The target is a FecR protein domain-containing protein from Pseudomonadota, and the sequence shown may be one domain of it: MKRLFLPLCVGFGLTLSTAPFADDSVIGYIKTSTDETAIIEAGNKSKAGLGSAVHVGDIIKTDANGSAGLTLKDNTVLSIGPNTELKIEAYQFLPEQDRLELNASLLSGTLHYISGVIAKLKPEAVRLNTPTGVIAVRGTRFLVKIAE
The starting binder is a 94-residue minibinder: SDEIEINDASASRKDGFVVISLLLEVNGIKIEIENEIDDDEVPPPGDPKEIEVIKIPDPDSDNVYIIEVYLYFEDGEVEVEIIIEVVPKSDLNN

Here is the predicted structure of the unmutated complex.
């Protein structure tokens, strides 16, 4: 029997950490998109167009006629096809500090991945989550499709 | 309990790549994976003569599997590893 963790966390400066992810750090940009592509950021949906900035926590979403491609700062290319929902869970590209991470969730649809510098320096830092498992593929390019 | 099934595996050379195609079923959900290997990273010439796929459960974990794919060419072989950590089926229904 243990007490709830919530009261201690709330009373111990957790409100001061309300912005640990609020820095305006762009991790990449949309390079291609169809009109049916959206970015969902903190629950706010907007149209994803050429040059739209992407941040950690963003969801890139397409409908049945949509597709999009984004390039991250380490030159990783992520391309999504129709009926796709892709979330960037975590991203770090600070090679001088050995801070390398790319963690994405393919919630539905199709993802084509082309490796960038993160994968060249630290292949294990790239992980793709799916609804039924986490996939780690060693390679420069791969496609994953969640079948319906 | 939790399981991965390999429903299909093939490989062919196209568009400057050797493409390994896997159709997996993970806890009843089908996932298609295509892994692309640049032509200069595999033995020339031609398509691979044989493909072998081995599913190896991690002895230290009930929900981690290593899928080893071996492609056999006339002049050598290539190995690709795919590591899958399976989400327990009970957690999917929460």
Structures and binding effects alike are computed, the effects by scoring interfaces that a model built, and nothing here has been measured.

Consider Glu36Lys in the binder. Does it raise, lower, or preserve binding to the target? Lowers it, by a wide margin in the predictions, so the starting design remains the parent sequence. Glu36 lies on the binder's third strand, where it forms a salt bridge with the target's Arg141, hydrogen-bonds to the target's His112, and pairs backbone to backbone with Arg141. With Lys36, the model no longer settles on a confident placement. A likely reason is charge: lysine sets a positive group against the positive Arg141.

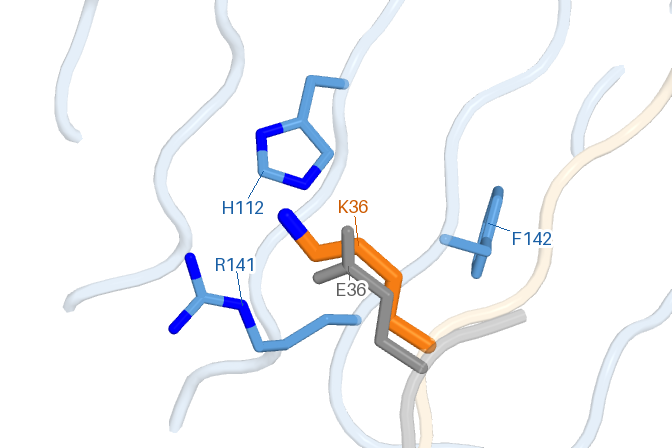
Glu36Lys laid onto the earlier design's pose, with the old side chain in gray, the new one in orange, and the target's His112, Arg141 and Phe142 in blue. In every panel, a dashed line is a polar contact in that particular model; the text goes by what most predictions agree on, which may be fewer bonds.

Can I order Val87Thr without worrying about losing binding? Yes, binding is predicted to improve, and this candidate becomes the parent sequence. Residue 87 sits in a binder loop beside the target's Thr132. Its backbone hydrogen bonding with Thr132 is there before and after, while the packing of the valine side chain on Thr132 drops away. The contacts alone therefore don't explain the gain. Threonine is close to valine in size but polar, which may suit a polar neighbor like Thr132.

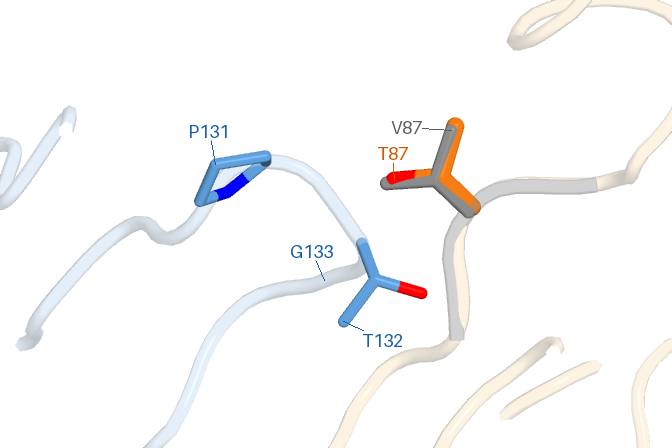
Val87Thr in the binder loop, with the target's Pro131, Thr132 and Gly133.

Does the pair Ile29Gln and Lys30Pro make this binder a weaker binder of the target? No, a stronger one by prediction, and the pair is carried forward. Both residues are on the third strand. Ile29 packs on the target's Thr132; Gln29 packs on Thr132 and Ile146, and its side chain also hydrogen-bonds to the backbone of Ala147. Residue 30 keeps its backbone hydrogen bonding with Ala147, and as proline it packs there too. Elsewhere, the binder's Thr87 and Leu92 now pack on Thr132, while its Ile31 loses contact with the target's Ile135. Glutamine's polar side chain probably helps by reaching exposed backbone, but the two substitutions came together, so the credit can't be divided.

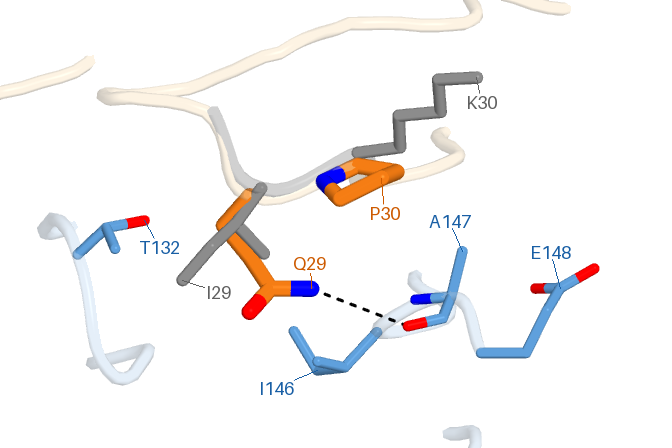
Ile29Gln and Lys30Pro on the third strand, with the target's Thr132, Ile146, Ala147 and Glu148.

Consider Glu85Ile. Does it raise, lower, or preserve binding to the target? Lowers it, the model expects, so the parent sequence stands. Glu85, on the binder's sixth strand, forms a salt bridge with the target's Arg127 and pairs through its backbone with Val134. Ile85 keeps the backbone pairing and gains packing on Val134, but it has no charge to offer Arg127. The lost salt bridge seems to cost more than the new greasy contact returns.

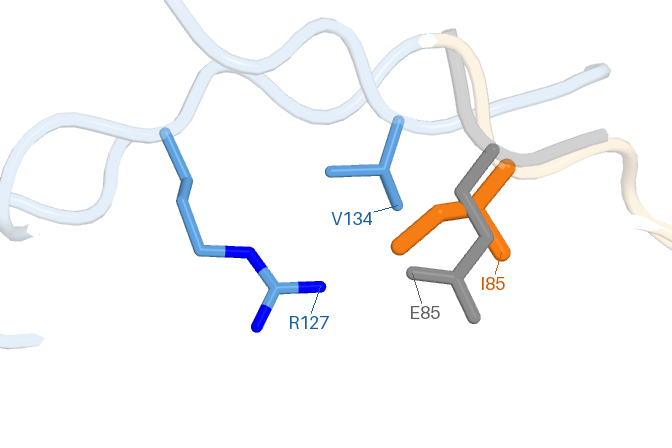
Glu85Ile on the sixth strand, with the target's Arg127 and Val134.

Can I order Phe17Leu without worrying about losing binding? Yes, binding is predicted to hold about steady, though with no gain the parent sequence is kept. Phe17 is on the second strand and packs on the target's Arg141. The smaller Leu17 makes only slight contact with that arginine. Since so little changes in the ranking, the phenylalanine's contact is probably a minor one.

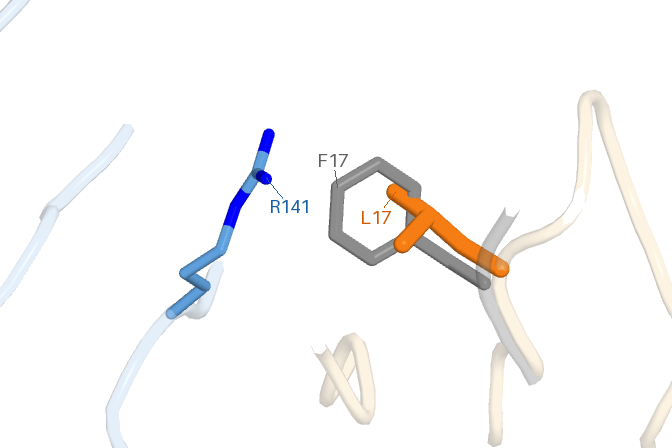
Phe17Leu on the second strand, with the target's Arg141.

Does Val26Ala make this binder a weaker binder of the target? Yes, much weaker according to the predictions, and it is not carried forward. Val26, on the second strand, hydrogen-bonds to the target's Thr132 through its backbone and covers the same residue with its side chain. Ala26 keeps the hydrogen bond but loses the packing. Nearby, the binder's Ile31 also lets go of the target's Thr130, while Glu85 picks up packing on Val134. Alanine is probably just too small to fill the space that valine occupies.

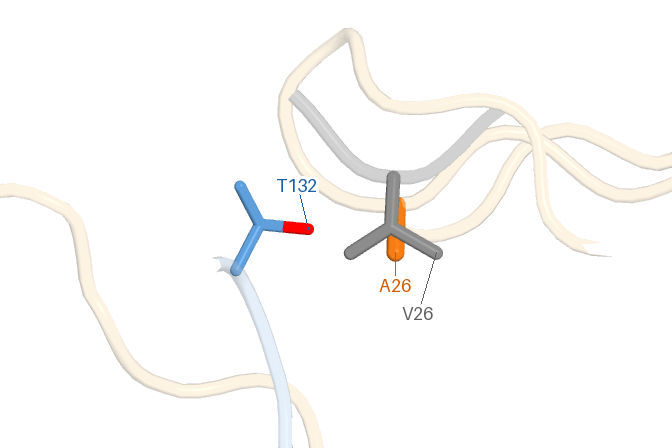
Val26Ala on the second strand, with the target's Thr132.

Consider Glu85Phe. Does it raise, lower, or preserve binding to the target? Lowers it, and the predicted drop is large, so the parent sequence keeps Glu85. This time both of the residue's interactions go: the salt bridge with the target's Arg127 and the backbone pairing with Val134. Phe85 packs on Ala136 instead. The bulky, uncharged ring appears to fit poorly here, disturbing the strand pairing that isoleucine at the same position left intact.

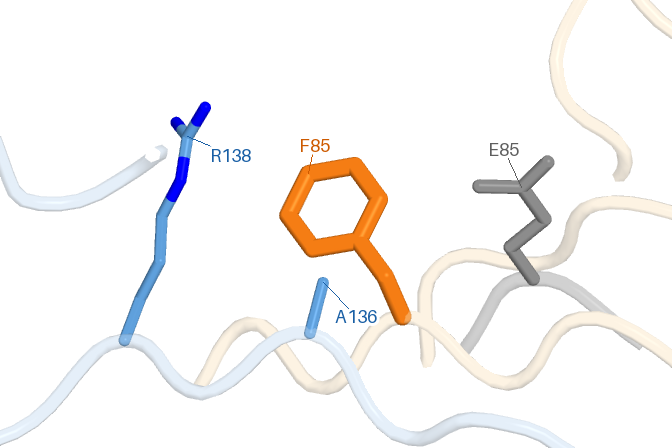
Glu85Phe, with the old binder laid onto the new pose, and the target's Ala136 and Arg138.

Can I order Ile82Leu without worrying about losing binding? Yes, binding should hold roughly steady by prediction, and the parent sequence is unchanged. Ile82 is on the sixth strand and, in the parent's model, only grazes the target's Ile135. Leu82 has no lasting contact with the target at all. The two side chains are equally greasy and alike in size, and there was little contact to lose.

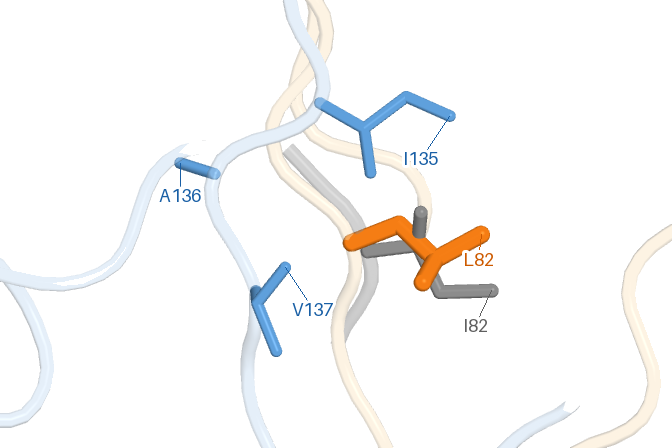
Ile82Leu on the sixth strand, with the target's Ile135, Ala136 and Val137.

Does Ile31Asp make this binder a weaker binder of the target? Yes, far weaker in the model's estimate, and the parent sequence stays in place. Ile31 is on the third strand, where it packs on the target's Thr130 and Ile146. With Asp31 the modelled complex loses its confident placement, so no new contacts can be read from it. The likely problem is a charged side chain put where a greasy one was packed.

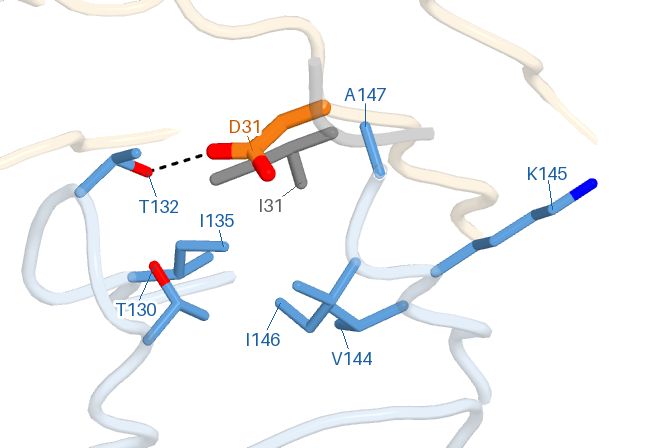
Ile31Asp on the third strand, with nearby target residues including Thr130, Ile135 and Ile146.

Consider Ile31Ala together with Glu32Tyr. Does the pair raise, lower, or preserve binding to the target? Lowers it, by prediction, and neither substitution is kept. Ala31 gives up the packing on the target's Thr130 and Ile146, leaving only faint contact with Lys145 and Ile146. Next to it on the third strand, Tyr32 keeps the backbone pairing with Lys145 and packs on both Leu143 and Lys145. The shrunken side chain at 31 is a plausible cause, but the pair doesn't show which substitution does the harm.

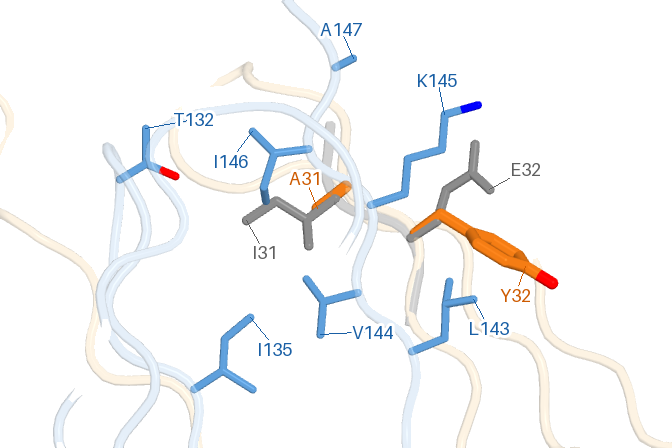
Ile31Ala and Glu32Tyr on the third strand, with nearby target residues including Leu143, Lys145 and Ile146.

Can I order Val26Ala with Glu85Arg without worrying about losing binding? No, binding likely drops, and the predicted loss is large, so the parent sequence stands. Ala26 again keeps its backbone hydrogen bond to the target's Thr132 without the packing, and the binder's Ile31 again loses Thr130. Arg85 keeps the backbone pairing with Val134 but not the salt bridge, presumably because it brings a positive charge to the positive Arg127. Val26Ala alone was already predicted to be very costly, so the share due to Glu85Arg stays unknown.

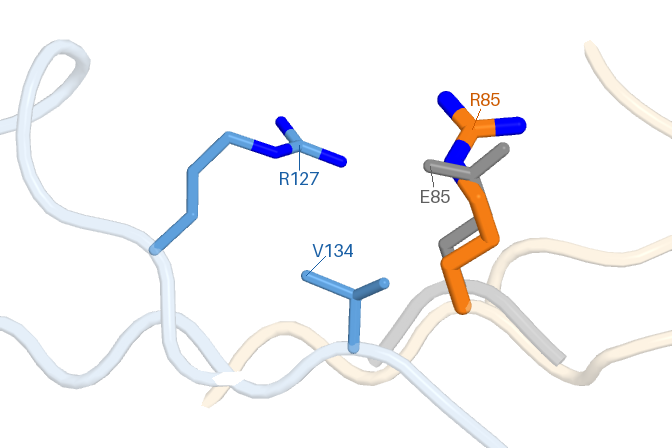
Glu85Arg on the sixth strand, with the target's Arg127 and Val134.

Does Glu34Val make this binder a weaker binder of the target? No, a stronger one, the predictions say, and Val34 joins the parent sequence. Residue 34 is on the third strand, paired through its backbone with the target's Leu143. That pairing survives, and the valine side chain now packs on Leu143, where the glutamate made no such contact. Glu32 loses its packing on Lys145 along the way. A greasy side chain probably suits leucine better than a charged one.

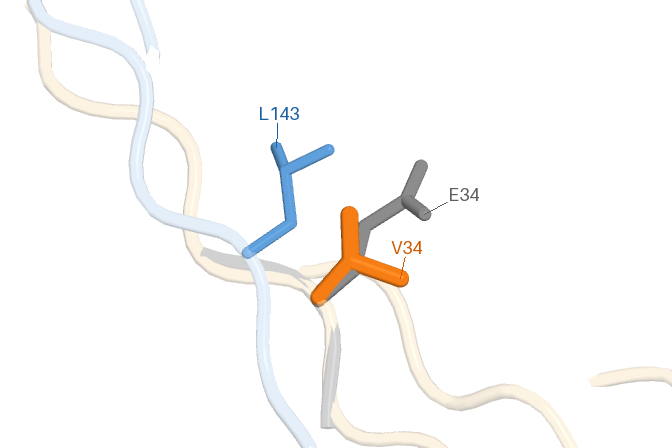
Glu34Val on the third strand, with the target's Leu143.

Consider Asp38Pro together with Glu85Ile. Does the pair raise, lower, or preserve binding to the target? Lowers it, in the model's view, and the parent sequence is retained. Asp38, at the third strand, has no steady contact with the target, and Pro38 only brushes Thr140. Ile85 again forfeits the salt bridge with Arg127. Further off, the binder's Glu41 loses a hydrogen bond to Thr140, and Thr87 loses its packing on Thr132 and its side-chain hydrogen bond to the backbone of Gly133. The missing charge at 85 fits the result, since Glu85Ile was also unfavorable alone, but the effect of Asp38Pro isn't isolated.

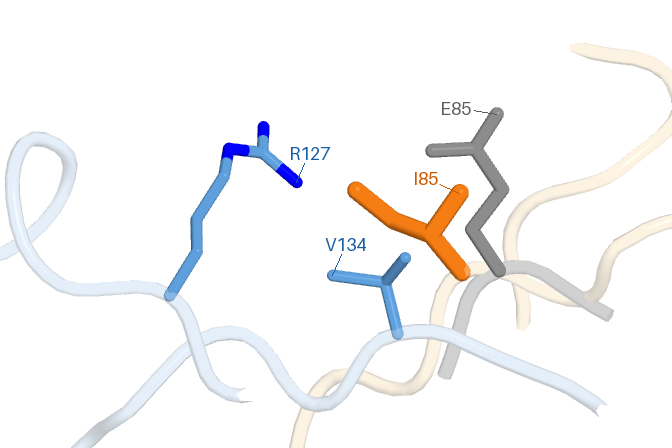
Glu85Ile, from the pair with Asp38Pro, with the target's Arg127 and Val134.

Can I order Asp91Leu without worrying about losing binding? Yes, binding is expected to stay about the same, and the parent sequence is left as it is. Residue 91 is on the binder's helix and has no steady contact with the target as either aspartate or leucine. That distance probably explains why even a change from charged to greasy matters so little.

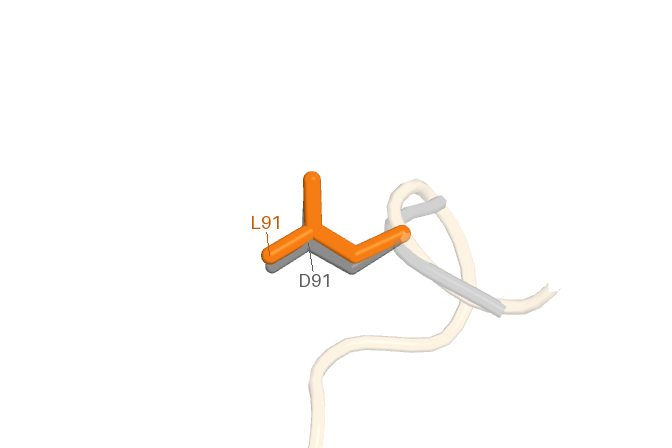
Asp91Leu on the helix, with no target residue close enough to be drawn.

Does Leu92Met make this binder a weaker binder of the target? No, binding is predicted to be about unchanged, and Leu92 stays. Leu92, also on the helix, packs on the target's Thr132, while Met92 touches it only lightly. Both side chains are greasy and similar in size, which may be why the swap is tolerated.

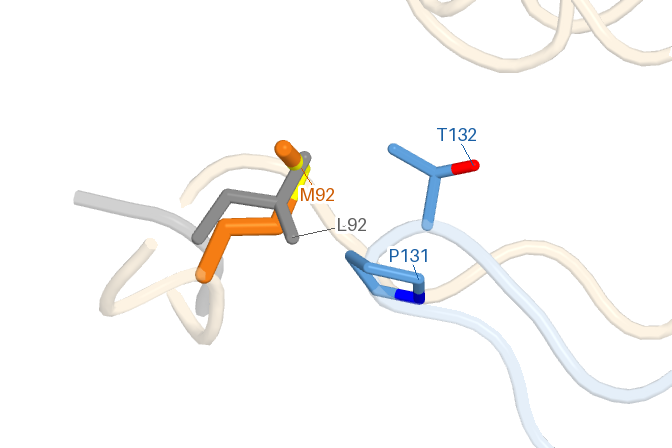
Leu92Met on the helix, with the target's Pro131 and Thr132.

The overall best is therefore the parent sequence carrying Gln29, Pro30, Val34 and Thr87, predicted to bind far better than the starting design: SDEIEINDASASRKDGFVVISLLLEVNGQPIEIVNEIDDDEVPPPGDPKEIEVIKIPDPDSDNVYIIEVYLYFEDGEVEVEIIIEVTPKSDLNN

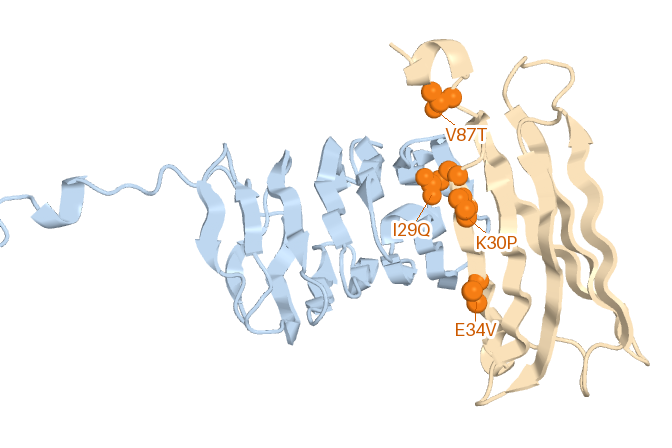
The whole final complex, with the target in pale blue, the binder in pale orange, and the side chains that differ from the start as orange spheres.

What does this target want from a binder? The predictions favor a third strand that pairs with the target's 141 to 147 stretch, with side chains matched to each neighbor. Position 36 wants a negative charge for Arg141, and lysine is to be avoided. Position 34 does better with a greasy valine against Leu143. Position 31 wants a sizeable greasy side chain: aspartate is predicted to be very harmful, and alanine is suspect, though it was tried only alongside Glu32Tyr. Glutamine at 29 and proline at 30 are favored as a pair.

On the neighboring strands, position 26 needs valine's bulk over Thr132, and position 85 needs glutamate for Arg127. Isoleucine and phenylalanine both fall short at 85, and arginine appeared only in a losing pair. In the loop, threonine is favored over valine at 87. Positions 17, 82, 91 and 92 look forgiving of the single swaps tried, so they offer room for change but little sign of gain.